# A nanobody against a YgiT-type zinc finger protein

The target is a bacterial protein containing a YgiT-type zinc finger domain; the sequence used may be just one domain of it.

Target sequence: MKHCSIHGCPGEYFKQVINHLVTMSGKPVIIENVPAEVCQVCGDTLLDIETAEAIEGLLANPGQPVHTVPAYAMPEKAMAA

The binder is a 126-residue nanobody (VHH), numbered sequentially along its chain rather than by an antibody scheme.

Starting design: QVQLVESGGGLVQAGGSLRLSCAASGRTLLLLGRGWFRQAQGKEREFVATINTNSGSTYYTNSVKGRFTISRDDATNTVYLQMNSLKPEDTAIYYCAARYILTDGLSVDEDYYQYWGQGTQVTVSS

Here is the predicted structure of the unmutated complex.
């Protein structure tokens, strides 16, 4: 069991599979099924080297999406123009 | 695959200043955790400073607060350690280190850093 690496955090990391939201060419993209270690207290998220390299490779050459999701925007009046 | 290259070490008089640089190359898009550690002769390596290059958040060990400043240049993928008011006790080999992270965390624990530079010697004469 790994103690959290964040100064002052009493948490521990637990293995889980997460979805990671990232911006690609100005658009949001979800990378699903990312194995990570996540602190139960502060949410700090560790990647091993193999996983990080796979994500960077995917961002460089994403190929075909496995599926799509709807995206919605805040109304323009709520965003200062 | 990632390489970290330190520069800027040397000999300086007490009260002087040095600026260390750490350039990163390779797969660095998620390499957001960057830090400096140091090891004096006969001692264990100790944490000096860290920065999260996405958020800009920093953290320093107490003995260097107010004297050292960690910073970054995103265009060159380089992290700096500005060391002012140097003391003989700052004499050590300084190592830059980096880790992959998806969050804004700042780690002081060397066991969480995945890549390390070769080290650069800093010697502060009295």
């Amino acid at each position: 069991m790994k103690h959290c690496s964040i100064h002052g955090c009493p948490g521990e990391y637990f293995k889980q599979v997460i979805n990671h939201l990232v911006t690609m060419s100005g658009k949001p993209v979800i990378i699903e099924n990312v194995p990570a270690e996540v602190c139960q207290v502060c949410g700090d998220t560790l990647l091993d080297i193999e996983t990080a390299e796979a994500i960077e490779g995917l961002l460089a050459n994403p190929g075909q999406p496995v599926h799509t999701v709807p995206a919605y925007a805040m109304p323009e009046k709520a965003m200062a123009a | 695959q990632v390489q970290l290259v330190e520069s800027g070490g040397g000999l300086v008089q007490a009260g002087g200043s040095l600026r260390l640089s750490c350039a990163a190359s390779g797969r660095t898009l998620l390499l957001l955790g960057r830090g400096w550690f140091r090891q004096a002769q006969g001692k264990e390596r100790e944490f000096v400073a860290t920065i999260n290059t996405n958020s800009g958040s920093t953290y320093y060990t107490n003995s260097v607060k107010g004297r050292f400043t960690i910073s970054r240049d995103d265009a060159t993928n380089t992290v700096y350690l500005q060391m002012n008011s140097l003391k003989p006790e700052d004499t050590a080999i300084y190592y830059c280190a980096a880790r992959y992270i998806l969050t804004d965390g700042l780690s002081v624990d060397e066991d969480y850093y995945q890549y390390w530079g070769q080290g650069t010697q800093v010697t502060v004469s009295s």

The site on the target spans an N-terminal loop around Ser5 and His7, strands that include Asp44 to Leu46, and a helical stretch from Ile49 to Leu59. All structures and binding effects described here are computed, not measured. Each trial makes replacements in the parent, the best binder so far.

## The target's helix and N-terminal loop

Trial 1. What does L30H + G105A + V108P do? Binder Leu30 rests against target Ile55 and Glu56, Gly105 grazes Ile6 and Asp44, and Val108 contacts His7.

Result: Predicted binding is greatly reduced, and no reliable bound structure emerges. A polar ring may suit Ile55 poorly, and alanine or proline may restrict CDR3, but these effects cannot be separated.

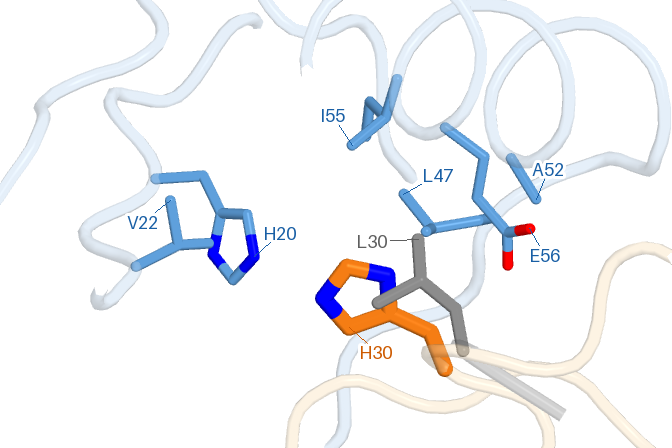
L30H near target Ala52, Ile55 and Glu56, with the old side chain gray, the new one orange and target residues blue. The close-ups each come from a single predicted structure, whose polar contacts are dashed; the discussion ignores those that don't recur across predictions.

Trial 2. How does L29E + T103L + L106Y fare? Binder Leu29 lies against target Glu56 and Leu59, Thr103 hydrogen-bonds to Asp44, and Leu106 skims Ser5 to His7.

Result: The combination is expected to reduce affinity, and the binder's placement is uncertain. Glu29 might repel target Glu56, while leucine lacks the hydroxyl that threonine offers Asp44.

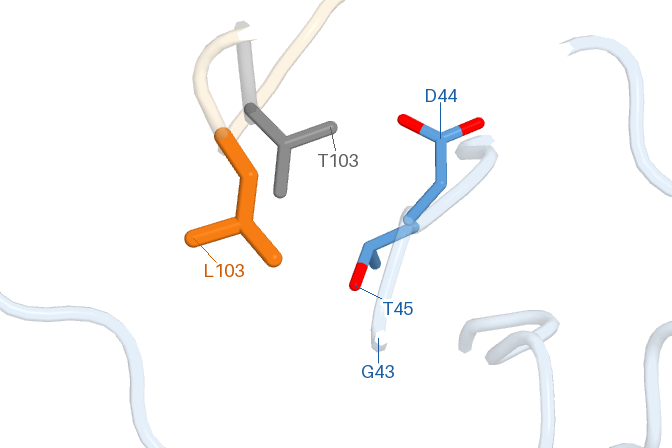
T103L beside target Gly43, Asp44 and Thr45.

Trial 3. What follows from Y100H + T103R? Binder Tyr100 covers target Ile49 and Ala52, while Thr103 engages Asp44.

Result: This pair is predicted to weaken binding. His100 keeps Ala52 but loses Ile49. Arg103, despite its positive charge, forms no salt bridge with Asp44 and only brushes target Gly43 and Thr45. Either loss could be responsible.

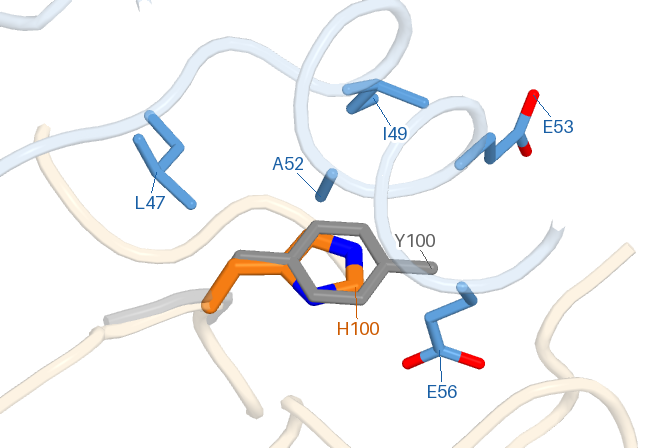
Y100H near target Ile49, Ala52 and Glu53.

Trial 4. What is the effect of Y59F + Y112D + Y115E? Binder Tyr59 hydrogen-bonds to target His7. Tyr112 bonds to the His3 backbone and lies against Ser5, Tyr13 and Leu46, while Tyr115 contacts Ile49.

Result: Predicted binding falls sharply, with no dependable model of the complex. Plausibly, acids are poor substitutes for rings beside nonpolar target residues; Phe59 also lacks the hydroxyl for His7.

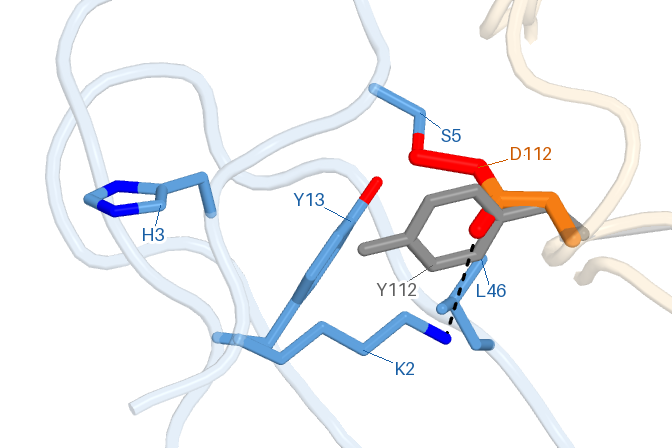
Y112D with target His3, Ser5, Tyr13 and Leu46.

Trial 5. What happens with L29I + L30I + S107N? Both binder leucines contact the target helix and hydrogen-bond to Glu56 through their backbones. Ser107 sits against target Ser5.

Result: Predicted binding is reduced. Asn107 gains a hydrogen bond to Ser5 and Ile30 still contacts Ile55 and Glu56, but binder positions 28 to 30 lose their backbone bonds to Glu56. Binder Gln114 also loses its bond to target Leu47. Isoleucine's branching near the backbone may distort CDR1. The starting design remains the parent.

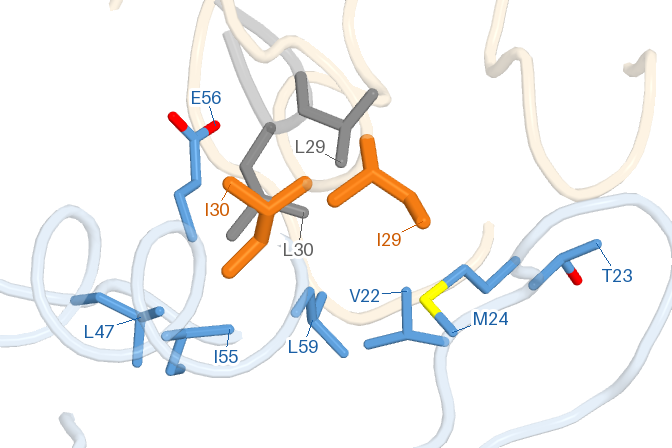
L29I + L30I near target Ile55, Glu56 and Leu59.

## The Asp44 strand and the helix face

Trial 6. How does L32T + I101R + S107I compare? Binder Leu32 has no steady target contact, Ile101 grazes target Asp44 and Thr45, and Ser107 meets Ser5.

Result: Predicted binding is improved, and this design becomes the parent. Arg101 forms a salt bridge with Asp44, Ile107 rests on Ser5, and Thr32 makes no lasting contact. Binder Arg99 gives up its own bridge to Asp44 and meets target Leu46 and the Leu47 backbone instead. Position 101 may be the better place for that charge, though this trial cannot apportion the credit.

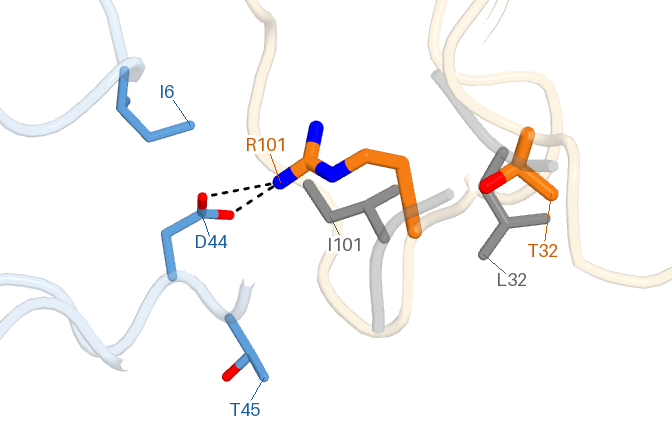
I101R + L32T, with target Ile6, Asp44 and Thr45.

Trial 7. What does Y100G do alone? In the parent, the tyrosine lies across target Ile49, Ala52 and Glu53.

Result: This replacement is predicted to weaken binding severely, and no trustworthy complex is obtained. Glycine removes the ring covering the helix and probably loosens CDR3 too.

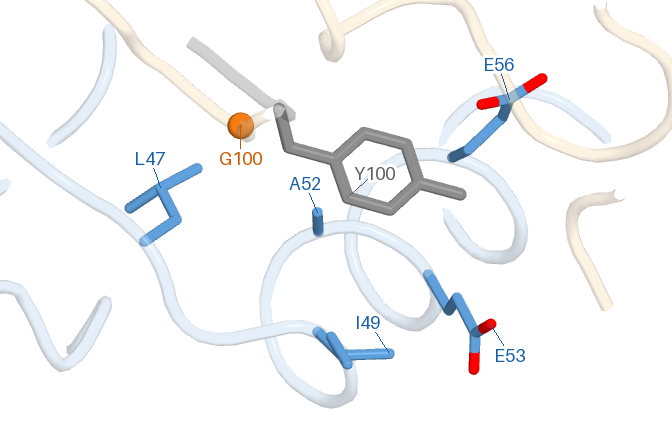
Y100G near target Ile49, Ala52 and Glu53.

Trial 8. What comes of R27Q + L106F? Binder Arg27 contacts target Glu53 and hydrogen-bonds to its backbone. Leu106 lightly touches Ser5 to His7.

Result: Predicted binding is essentially unchanged, so the parent stays. Gln27 preserves the Glu53 contacts, suggesting that they need no positive charge. Phe106 adds a backbone bond with target His7, and binder Thr28 regains one to Glu56, without clear benefit.

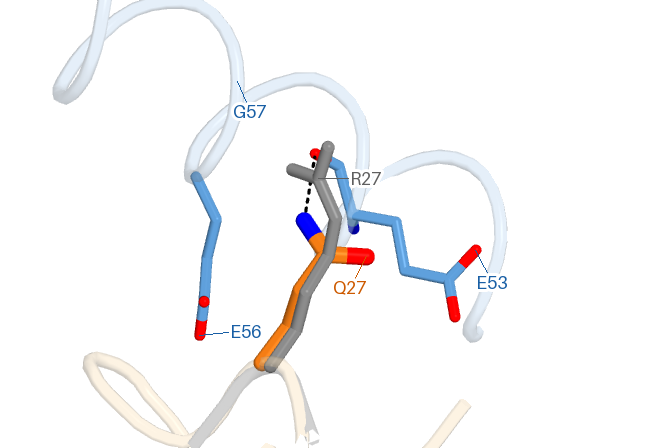
R27Q beside target Glu53 and Glu56.

Trial 9. Where does R27K + L30I + L106S lead? Binder Arg27 meets target Glu53, Leu30 meets Ile55 and Glu56, and Leu106 skirts the N-terminal loop.

Result: A large loss of affinity is expected, and the binding arrangement is unresolved. L30I is a suspect because it also appears in trial 5, but neither trial isolates it.

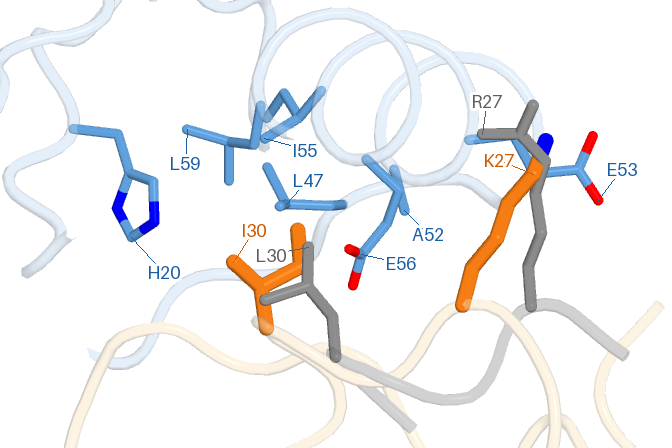
R27K + L30I near target Glu53, Ile55 and Glu56.

Trial 10. What is the effect of R101L? The parent's arginine makes a salt bridge with target Asp44.

Result: Predicted binding is reduced, and the parent is kept. Leu101 only brushes Asp44 and Thr45, and binder Thr103 loses a bond to the target's Thr45 backbone. This single replacement supports the inference that arginine's charge helps secure CDR3 to the strand.

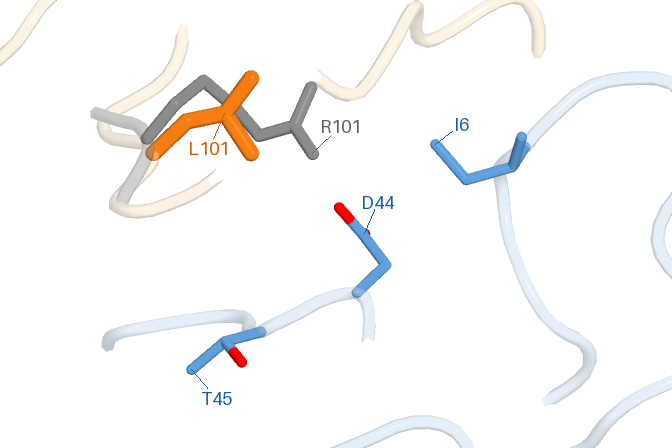
R101L beside target Asp44 and Thr45.

## The flanks of CDR3 and the Glu56 contact

Trial 11. How does Y115F fare? Binder Tyr115 leans against target Ile49.

Result: The replacement is expected to enhance affinity and is carried forward. Phe115 keeps the Ile49 contact. Binder Leu30 now reaches target Ala52 and Tyr100 hydrogen-bonds to Glu53, although Val108 leaves His7. A ring without a hydroxyl may suit this nonpolar spot and let the binder settle against the helix.

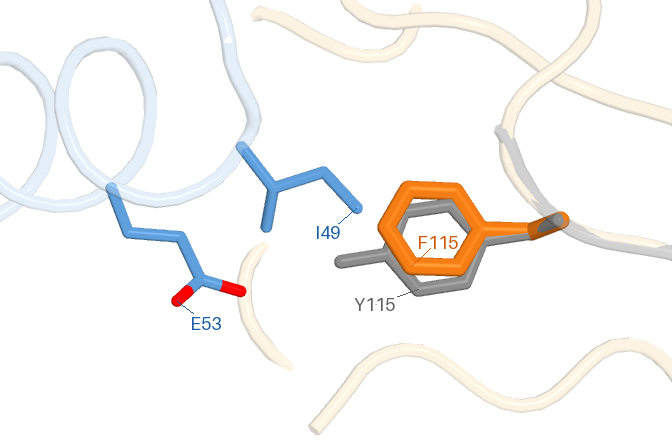
Y115F near target Ile49 and Glu53.

Trial 12. What does T28H + R99M do? Binder Thr28 grazes target Glu56, while Arg99 contacts Leu46 and bonds to the Leu47 backbone.

Result: The pair is predicted to strengthen binding, giving a new parent. His28 hydrogen-bonds to Glu56, and binder Arg101 gains a bond to the target's Thr45 backbone. Met99 only skims Leu46, and binder Arg27 and Leu29 lose packing against the helix. The new polar contacts may outweigh these losses, but neither replacement is tested alone.

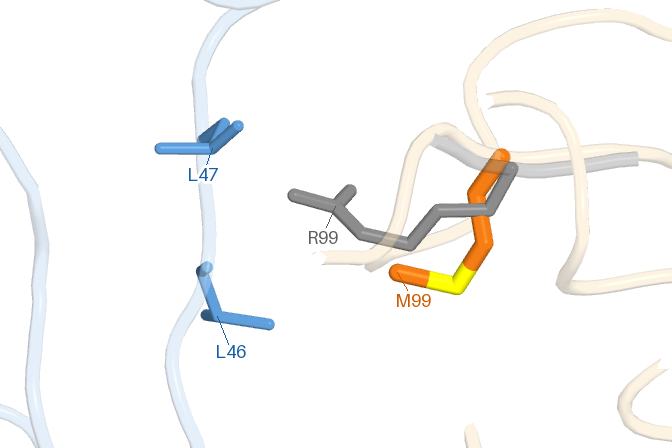
R99M beside target Leu46 and Leu47.

Trial 13. What follows from V108S? In this parent, binder Val108 hydrogen-bonds to target Ser5 through its backbone.

Result: Predicted binding is about the same, and valine stays. Ser108 makes no steady target contact, so that bond appears to contribute little.

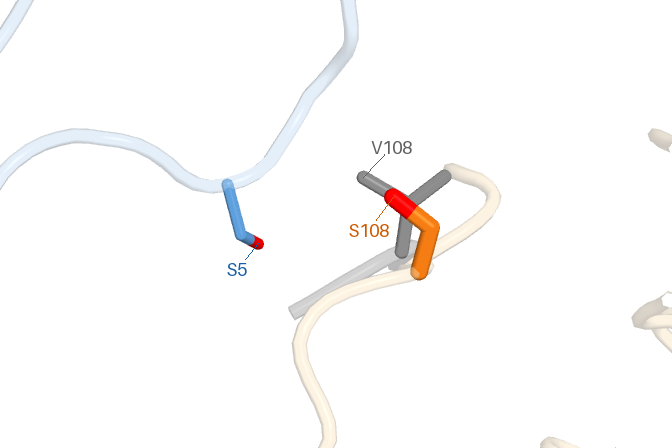
V108S near target Ser5.

Trial 14. What happens with H28T + R101I, which restores the starting residues at these positions? Binder His28 bonds to target Glu56, and Arg101 engages Asp44 and the Thr45 backbone.

Result: Predicted binding is much reduced. Both restored residues only graze their target partners, and binder Tyr100 loses hold of Glu53. Renewed helix contacts from binder Arg27 and Leu29 evidently do not compensate. Losing the salt bridge probably contributes, as in trial 10; the share due to His28 is unresolved.

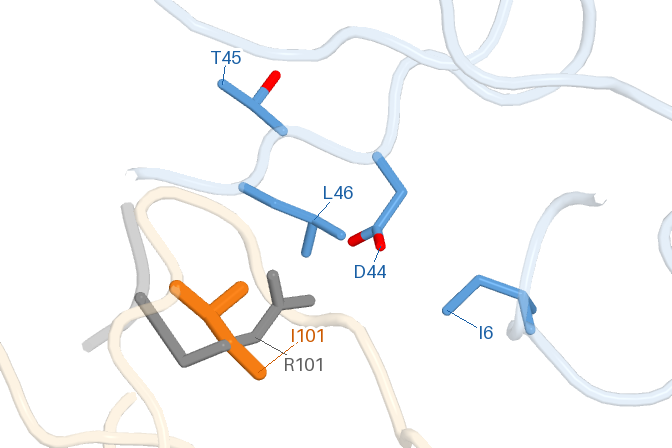
R101I beside target Asp44 and Thr45.

Trial 15. How does M99F + I107T compare? Binder Met99 skims target Leu46, and Ile107 rests on Ser5.

Result: These replacements are expected to reduce affinity. Phe99 fits more closely against Leu46, and Thr107 hydrogen-bonds to Ser5. Elsewhere, contacts shift: binder Leu102 gains target Thr45, but binder His28, Tyr100 and Arg101 lose their bonds to Glu56, Glu53 and Thr45, respectively. The local gains may come at the expense of the overall fit.

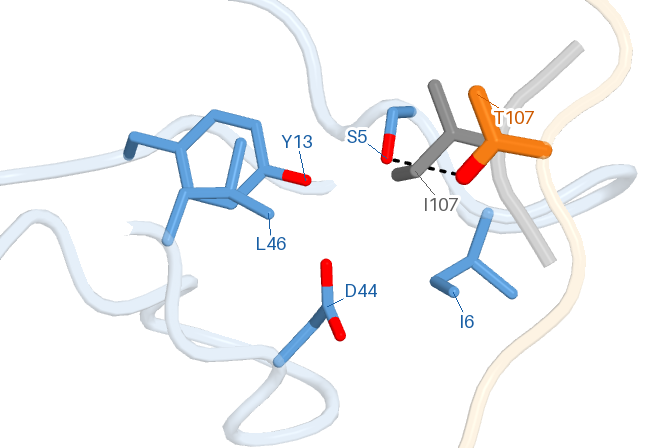
I107T near target Ser5, Tyr13 and Leu46.

Trial 16. What is the effect of L30S? The leucine lies against target Ala52, Ile55 and Glu56, with a backbone bond to Glu56.

Result: Serine is predicted to weaken binding greatly. It keeps the backbone bond and adds a side-chain bond to Glu56, but the helix packing disappears. Binder His28 loses its Glu56 bond, and Tyr100 loses its Ile49 contact and Glu53 bond. Leucine's nonpolar bulk seems to support the surrounding interface.

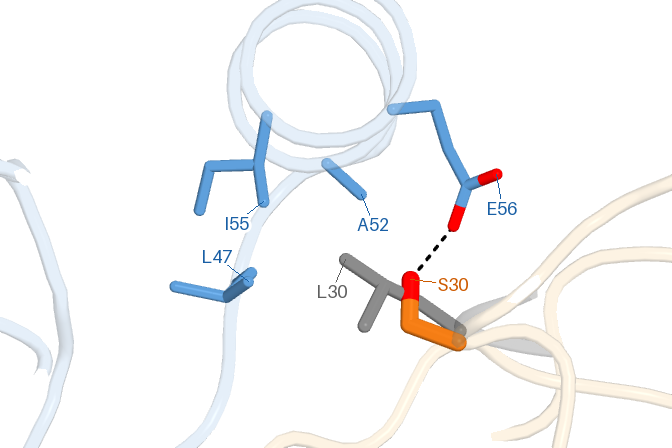
L30S near target Ala52, Ile55 and Glu56.

## The whole interface

The best design comes from trial 12 and carries T28H + L32T + R99M + I101R + S107I + Y115F. Its predicted binding is much improved over the start, and its interface is modelled with confidence.

Final design: QVQLVESGGGLVQAGGSLRLSCAASGRHLLLTGRGWFRQAQGKEREFVATINTNSGSTYYTNSVKGRFTISRDDATNTVYLQMNSLKPEDTAIYYCAAMYRLTDGLIVDEDYYQFWGQGTQVTVSS

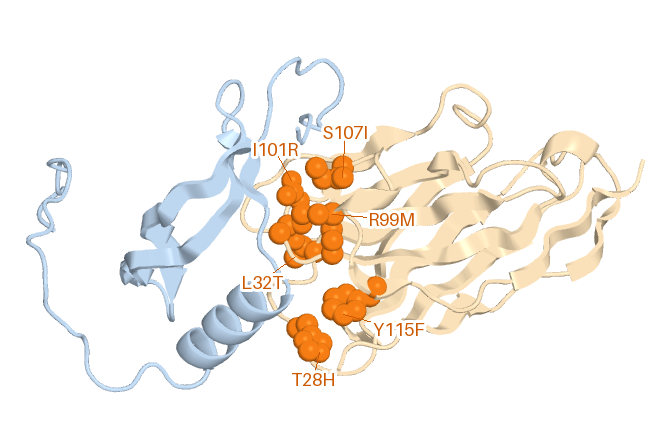
The final complex, with the target pale blue, the binder pale orange and side chains that differ from the start as orange spheres.

At the target helix, the predictions favor nonpolar cover: leucine at binder position 30 against Ala52 and Ile55, tyrosine at 100 across Ile49 to Glu53, and phenylalanine at 115 beside Ile49. At target Asp44, they favor arginine at 101. Single replacements support each of these choices.

Evidence from combined replacements is less direct. It favors His28 and the CDR1 backbone bonding to target Glu56, Thr103 bonding to Asp44, and Ile107 against Ser5. It also favors keeping Tyr59 at target His7 and Tyr112 against Tyr13 and Leu46. Binder positions 27 and 108 appear more tolerant.

The predictions argue against small side chains at binder positions 30 and 100, nonpolar ones at 101 and, more tentatively, isoleucine at 30 or acids at 29, 112 and 115. Above all, they disfavor trading nonpolar packing on the helix for an extra hydrogen bond.